User: The target is an mRNA interferase from a Deltaproteobacteria bacterium.

Target sequence: MAGSSTAVARPRRGDVWLVALDPTVGSEIRKTRPAVIVQNDHSNRTASTTIVAPVTSRARSRLYPNEAFVRAGEGGCRLDSIVLARQIRCVDHARLVRRLGKLRPLTLAAVDRALLITLGLIDL

Starting minibinder: GLSEKEKKEIKKIIIALSFKVFEVSGELSGKVAKKSPKISDRIQEIGAKAIKALLQLYFEVKNYQ

Predicted complex (target, then binder):
């Protein structure tokens, strides 16, 4: 085959990938960091983009309702972390560096709840 | 039917329950994970289904005439 196969596996909903988020503007979360794939799998298979919810290490004890907790070790996250649903972002597949793991079902359900709250579909 | 005040209170309780499900299921799943990964996985699945059912019920209440 001309050229080696270098195709990155396609993202699946609930995966955690290392994602290059730069360049950004203002308060948009920056750098290359873990992020949860939240786009549906039909679109993940067919589109050149996906939608991610970035992960950051936990800096505080309080978890806001629009965040989801990820325990250290889950999804390839080294530290206790939070999923920042308010920072969801459409990204081209080119931003996906590598797969780190997959969230467990309970954690993904909490991400789903955080997304619904973030998007105003659930009132608090 | 339900008043808007009643709907608001029920929805608040539903969401509070979903957070409690996460807390309890996560703790229980974590306690058994090393010794019984299969039971831990089952707890994860049950907790996830419970949260999803509560969220579905939230929307049923929100849309109730």
């Amino acid at each position: 085959m001309a050229g080696s196969s270098t195709a990155v596996a396609r993202p699946r909903r609930g995966d955690v990938w290392l994602v290059a988020l730069d360049p950004t503007v203002g308060s948009e979360i920056r750098k290359t960091r873990p992020a949860v794939i939240v786009q549906n799998d039909h679109s993940n298979r067919t589109a050149s983009t996906t939608i991610v919810a970035p992960v950051t290490s936990r800096a505080r004890s309080r978890l806001y309702p629009n965040e989801a907790f990820v325990r250290a070790g889950e999804g390839g996250c080294r530290l206790d972390s939070i999923v920042l649903a308010r920072q969801i972002r459409c990204v081209d597949h080119a931003r996906l560096v590598r797969r780190l793991g997959k969230l467990r079902p309970l954690t993904l359900a909490a991400v789903d709840r955080a997304l619904l709250i973030t998007l105003g579909l659930i009132d608090l | 039917g339900l008043s808007e005040k009643e709907k608001k209170e029920i929805k608040k309780i539903i969401i509070a329950l979903s957070f409690k499900v996460f807390e309890v299921s996560g703790e229980l799943s974590g306690k058994v994970a090393k010794k019984s990964p299969k039971i831990s996985d089952r707890i994860q699945e049950i907790g996830a289904k419970a949260i999803k059912a509560l969220l579905q019920l939230y929307f049923e209440v929100k849309n109730y005439q």

Every structure and outcome here is computed, and none has been measured.

In the first step, the binder gets tyrosine in place of Phe19 and tryptophan in place of Ala48. What happens?

Model: Predicted affinity falls sharply, and the binder can no longer be placed reliably. Phe19, in its first helix, originally lies against the target's Pro65 and Arg113, while Ala48, in its second, meets the target's Pro105. Larger side chains may crowd these sites, but their effects can't be separated here. The starting design stays the best so far.

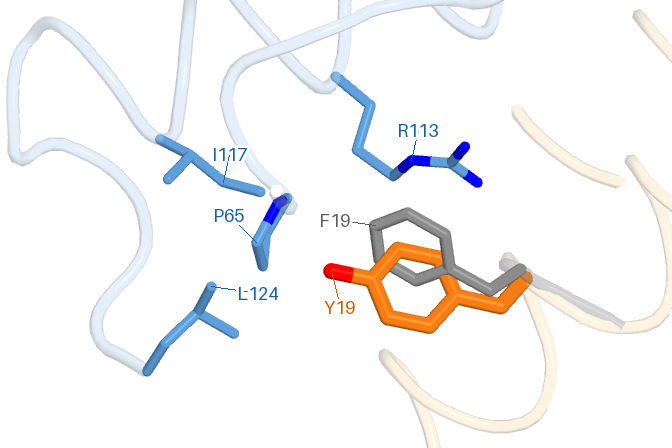
Tyrosine in place of Phe19, laid onto the earlier pose near target Pro65 and Arg113, with the old side chain gray, the new one orange and target residues blue. These views use one predicted model apiece and draw its polar contacts as dashes; only those that persist from model to model count as bonds in the text.

User: What about isoleucine in place of Phe22, with lysine in place of Ile51?

Model: Computed binding goes far down, with no dependable pose, so the pair is dropped. Phe22 normally rests against the target's Phe69, Leu106 and Ala110, and Ile51 against its Ala109. Losing the ring or bringing a charge to this nonpolar surface could each be costly.

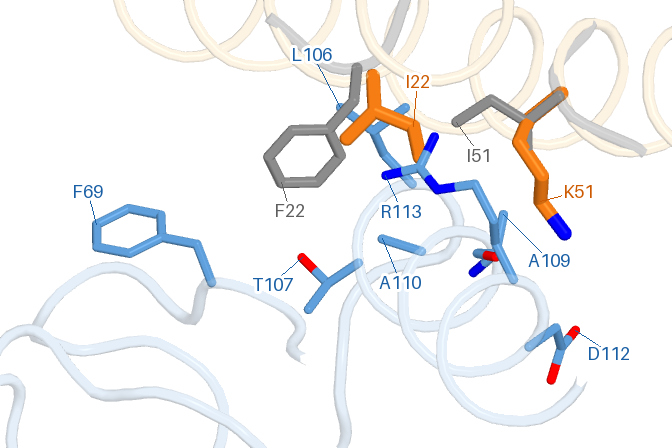
Isoleucine in place of Phe22 and lysine in place of Ile51, laid onto the earlier pose near target Phe69, Leu106, Ala109 and Ala110.

User: And aspartate in place of Phe19?

Model: It comes out behind in the prediction. Aspartate forms a salt bridge with the target's Arg113 but gives up the ring's packing there and on Pro65. The binder's Ser18 also loses its backbone hydrogen bond to that arginine. Pairing charges apparently doesn't repay the lost contacts.

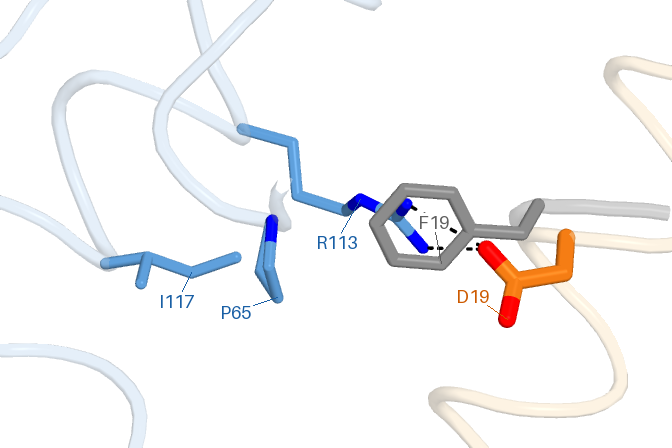
Aspartate in place of Phe19, with target Pro65, Arg113 and Ile117.

User: How does tyrosine in place of Phe19 do alone?

Model: Predicted affinity falls, though less than when tryptophan came with it, suggesting that the bulk at position 48 added to the damage. Tyrosine still lies against the target's Arg113 but loses Pro65. The spot may have little room for a hydroxyl.

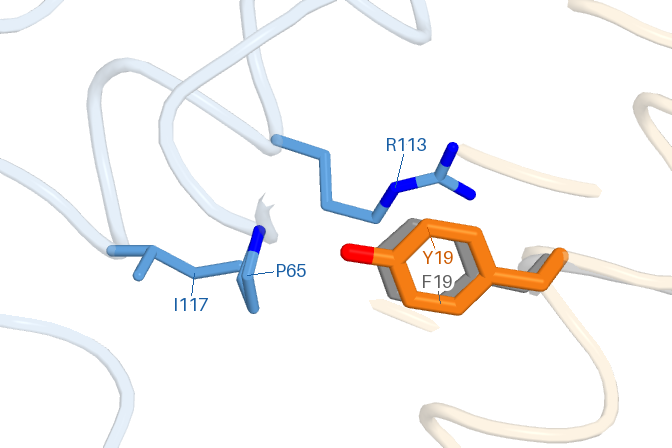
Tyrosine in place of Phe19, beside target Pro65, Arg113 and Ile117.

User: What does glutamate in place of Ser18 do?

Model: It is predicted to destabilize the complex. Ser18, in the first helix, hydrogen-bonds to the target's Arg113 through both side chain and backbone. Glutamate trades this for a salt bridge, while the binder's Phe19 loses target Pro65 and its Phe22 loses target Phe69. The small serine probably lets the neighboring rings seat better.

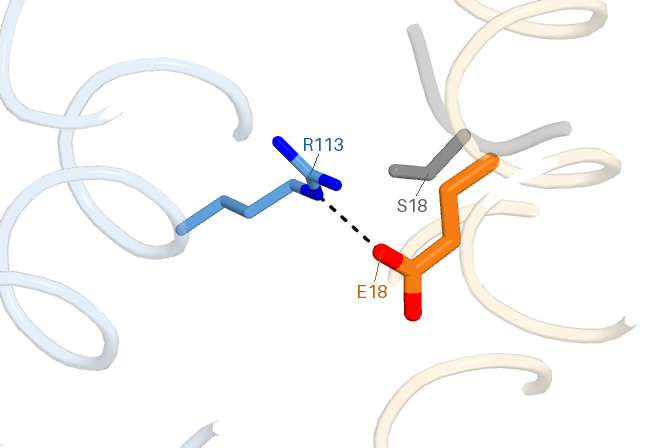
Glutamate in place of Ser18, with target Arg113.

User: Next is asparagine in place of Glu45.

Model: Computed binding stays about level, so the substitution isn't kept. Glu45, in the second helix, leans on the target's Pro105, which the shorter asparagine only grazes. The binder's Phe19 meanwhile picks up target Ile117. Neither the charge nor the reach of Glu45 seems essential.

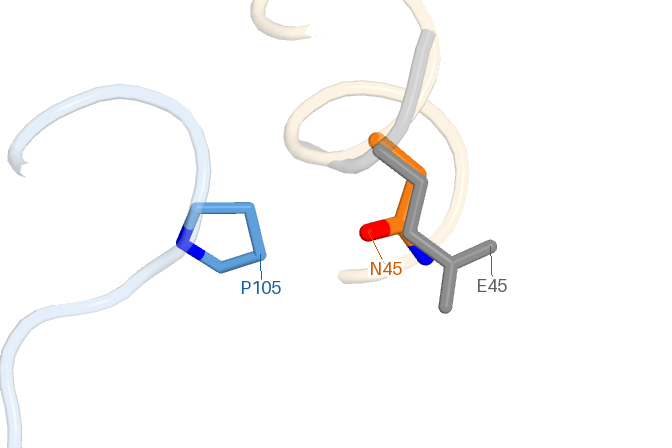
Asparagine in place of Glu45, with target Pro105.

User: What about leucine in place of Phe22?

Model: Computed binding goes down. Leucine keeps the contacts with the target's Leu106 and Ala110 but misses Phe69. Being hydrophobic is apparently not enough here, and the ring's size and shape seem to count.

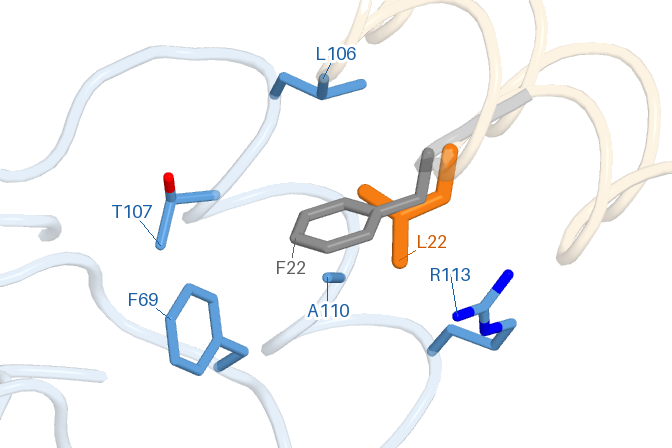
Leucine in place of Phe22, near target Phe69, Leu106 and Ala110.

User: And phenylalanine in place of Tyr58?

Model: Predicted affinity falls. The ring, late in the second helix, still rests on the target's Ile122, but without the hydroxyl it can't hydrogen-bond to the backbone of Asp123. That bond likely helps hold the target's tail. Farther off, the binder's Ser40 loses its hydrogen bond to target Arg104.

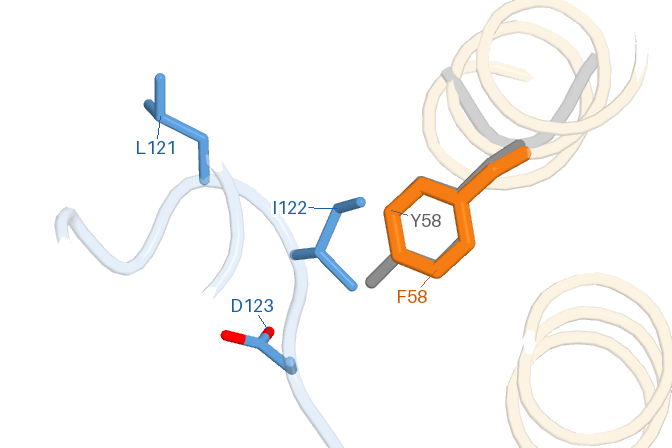
Phenylalanine in place of Tyr58, with target Leu121, Ile122 and Asp123.

User: How about leucine in place of Phe19?

Model: This comes out far behind in the prediction, with a pose too uncertain to read. Phenylalanine's flat ring may fit between the target's Pro65 and Arg113 in a way branched leucine can't. The contacts don't explain why leucine fares worse than aspartate.

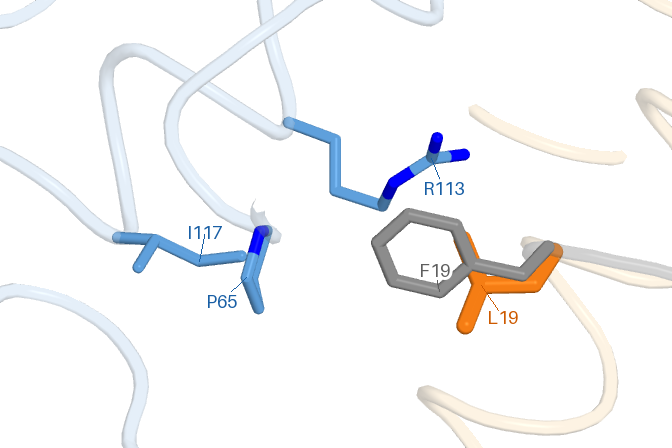
Leucine in place of Phe19, with target Pro65, Arg113 and Ile117.

User: What happens with isoleucine in place of Ser25?

Model: Predicted affinity hardly moves, and serine stays. Either residue, on the first helix, touches the target's Leu106. The extra hydrophobic bulk finds no new partner, which may be why it adds nothing.

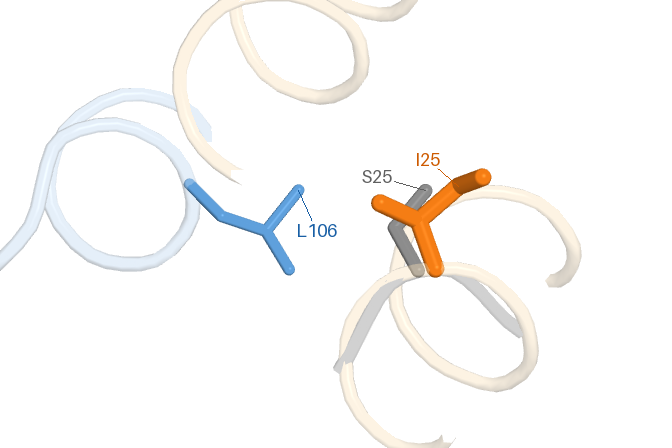
Isoleucine in place of Ser25, with target Leu106.

User: And proline in place of Ile15?

Model: It is predicted to destabilize the complex severely, leaving no trustworthy pose. Ile15 sits against Ile122 and Leu124 in the target's tail. Proline removes that long side chain and, lacking a backbone amide hydrogen, probably distorts the binder's first helix too.

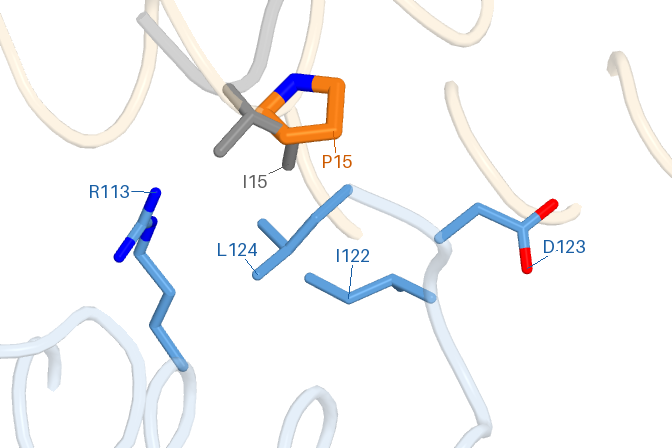
Proline in place of Ile15, near target Ile122 and Leu124.

User: What about methionine in place of Phe22?

Model: Computed binding goes down. Like leucine, methionine holds on to the target's Leu106 and Ala110 while losing Phe69. A flexible chain seems no better at standing in for the aromatic ring.

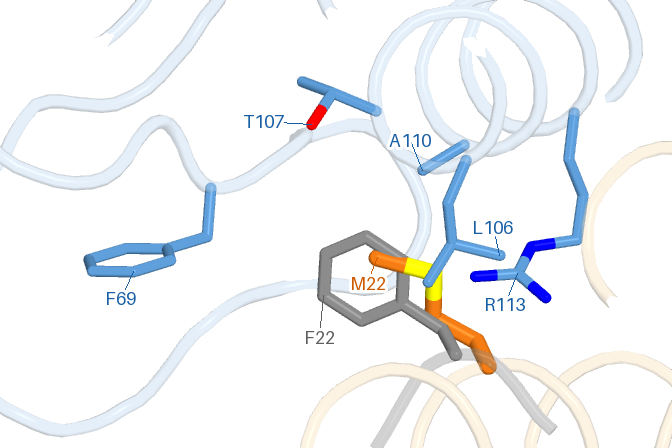
Methionine in place of Phe22, near target Phe69, Leu106 and Ala110.

User: The next step puts proline in place of Ile51.

Model: Predicted affinity falls steeply, and the binder's position becomes unclear. Ile51 covers the target's Ala109 from the middle of the second helix. Proline could both weaken that contact and kink the helix, so this says little about which other side chains would fit.

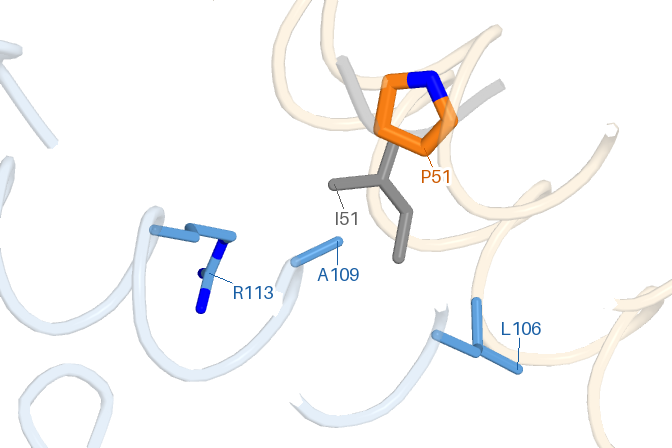
Proline in place of Ile51, with target Leu106, Ala109 and Arg113.

User: And valine in place of Leu55?

Model: The prediction is roughly a tie, so leucine remains. Leu55, in the second helix, lies along the target's Arg113, whereas valine touches its Ile122 instead. The binder's Phe19 also gains target Ile117. These exchanges may simply balance out.

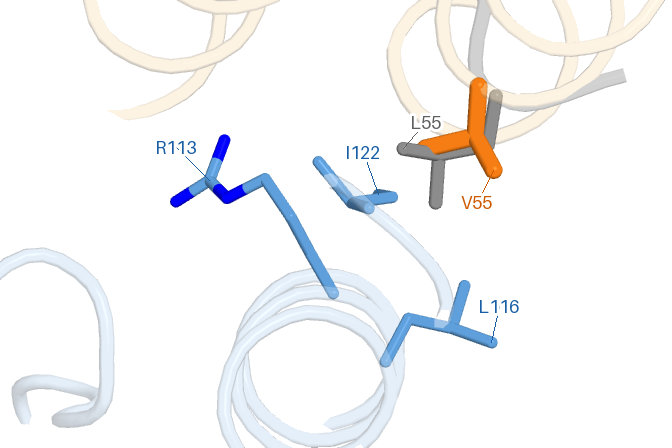
Valine in place of Leu55, with target Arg113, Leu116 and Ile122.

User: What about tyrosine in place of Ala48, together with leucine in place of Tyr58?

Model: The pair comes out far behind in the prediction, without a credible pose. A large ring replaces the methyl group facing the target's Pro105, and leucine can't make Tyr58's hydrogen bond to the backbone of target Asp123. Either could be responsible. The starting design is still the best so far.

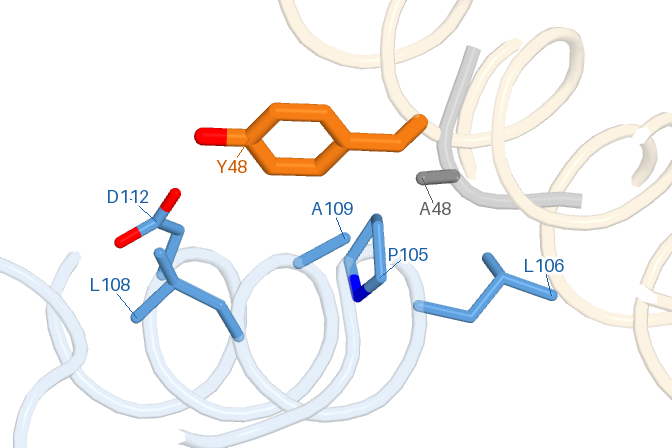
Tyrosine in place of Ala48, near target Pro105, Leu106 and Ala109.

User: How does glutamate in place of Ser29 fare?

Model: Predicted affinity rises, making this the best design so far. Ser29, in the first helix, only brushes the target's Arg104, while the longer, negative glutamate forms a salt bridge with it. The binder's Phe19 also gains target Ile117. Unlike the acids at positions 18 and 19, this one displaces almost nothing, which probably explains the benefit.

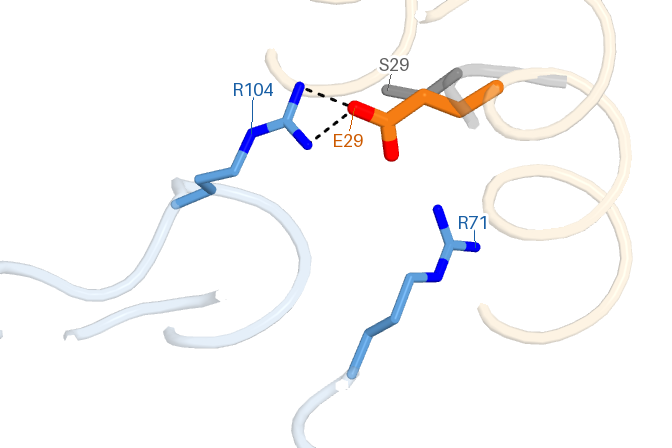
Glutamate in place of Ser29, with target Arg71 and Arg104.

User: On that design, what does phenylalanine in place of Asp41 do?

Model: Computed binding goes down, so aspartate stays. Asp41, early in the second helix, has a salt bridge with the target's Arg104, whereas phenylalanine merely skims Pro105. The binder's Ser40 also loses its hydrogen bond to Arg104. Glu29 gains a salt bridge with target Arg71, but apparently that doesn't compensate.

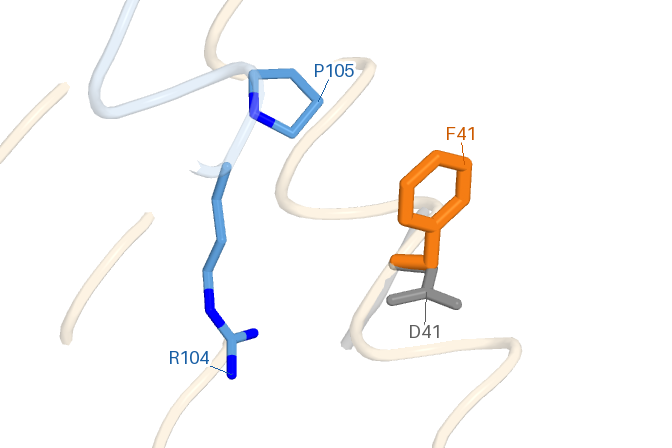
Phenylalanine in place of Asp41, with target Arg104 and Pro105.

User: What about tyrosine in place of Gly26, with glutamate in place of Leu55?

Model: Together they are predicted to stabilize the complex, and both join Glu29 in the best design so far. Gly26, in the first helix, offers only a backbone hydrogen bond to the target's Arg71. Tyrosine keeps it, adds a side-chain hydrogen bond, and lays its ring against Arg71 and Phe69. Leu55 touches target Arg113 and Leu116 going into this step, and glutamate retains only Leu116. Elsewhere, the binder's Glu29 gains a salt bridge with Arg71, and its Ile15 loses target Leu124. Neither substitution is tried alone, so the gain belongs to the pair.

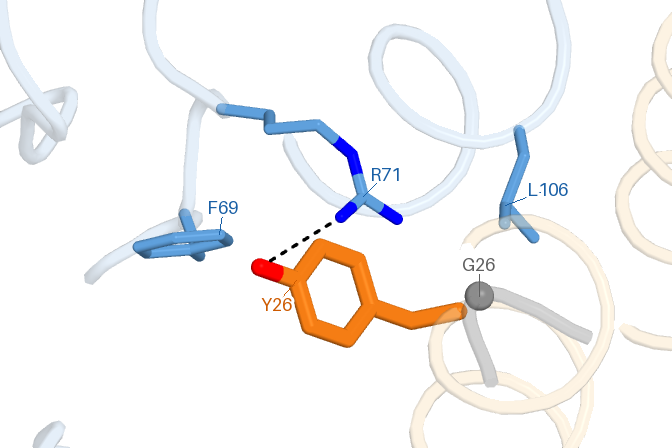
Tyrosine in place of Gly26, with target Phe69, Arg71 and Leu106.

User: And serine in place of Gln44?

Model: It comes out ahead in the prediction and is carried forward. Gln44, in the second helix, lies across the target's Arg104, Pro105 and Leu106 and hydrogen-bonds to Leu106's backbone. Serine sheds the packing but keeps that bond and adds one directly between the backbones, perhaps because the helix can settle closer. The binder's Tyr26 also moves its side-chain hydrogen bond to the backbone of target Arg71, and now touches and hydrogen-bonds to target Glu74.

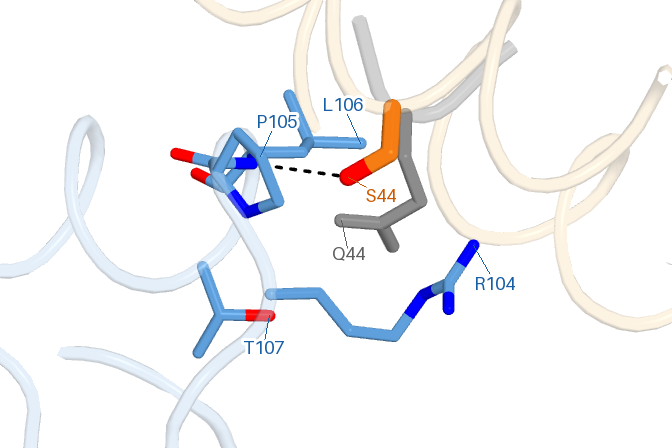
Serine in place of Gln44, with target Arg104, Pro105, Leu106 and Thr107.

User: Which design is best overall, and what does this target want from a binder?

Model: The best carries Tyr26, Glu29, Ser44 and Glu55. Its predicted affinity is far above the starting design's, and its interface is modelled with confidence.

Final minibinder: GLSEKEKKEIKKIIIALSFKVFEVSYELEGKVAKKSPKISDRISEIGAKAIKALEQLYFEVKNYQ

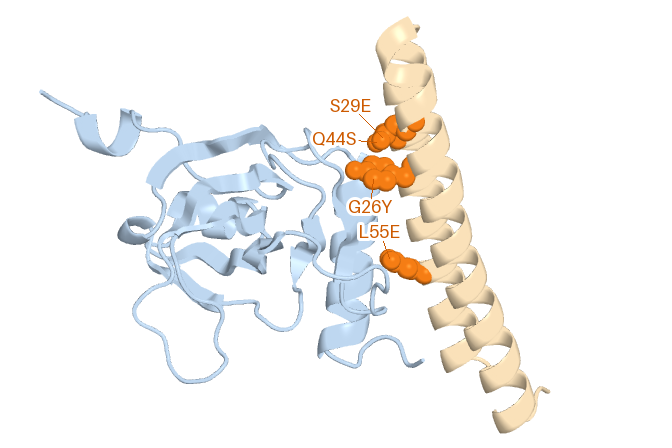
The whole final complex, with the target pale blue, the binder pale orange and the side chains that differ from the start as orange spheres.

The predictions favor a hydrophobic core along the target's helix from Pro105 to Ile117. Phenylalanine beats everything tried at binder position 19, against Pro65, Arg113 and Ile117, and at 22, against Leu106 and Ala110. Beside them, a small serine at 18 hydrogen-bonds to Arg113. Ile51 covers target Ala109, while Ile15, Tyr58 and Phe59 hold the target's tail, with the tyrosine's hydroxyl reaching its backbone.

Around the target's Arg71 and Arg104, they favor polar partners: acids at binder positions 29 and 41, supported by Ser40. Serine at 44 suits the backbone of target Leu106. Tyrosine at 26 makes broad contact with the target's Phe69, Arg71 and Glu74, though it is favored only in combination with Glu55. Positions 25, 45 and 55 appear more tolerant.

The predictions argue against prolines within the helices, against giving up the core rings or Tyr58's hydroxyl, and, from paired substitutions only, against large rings at 48. They favor a new salt bridge where little is displaced, and disfavor one that costs existing packing or hydrogen bonds.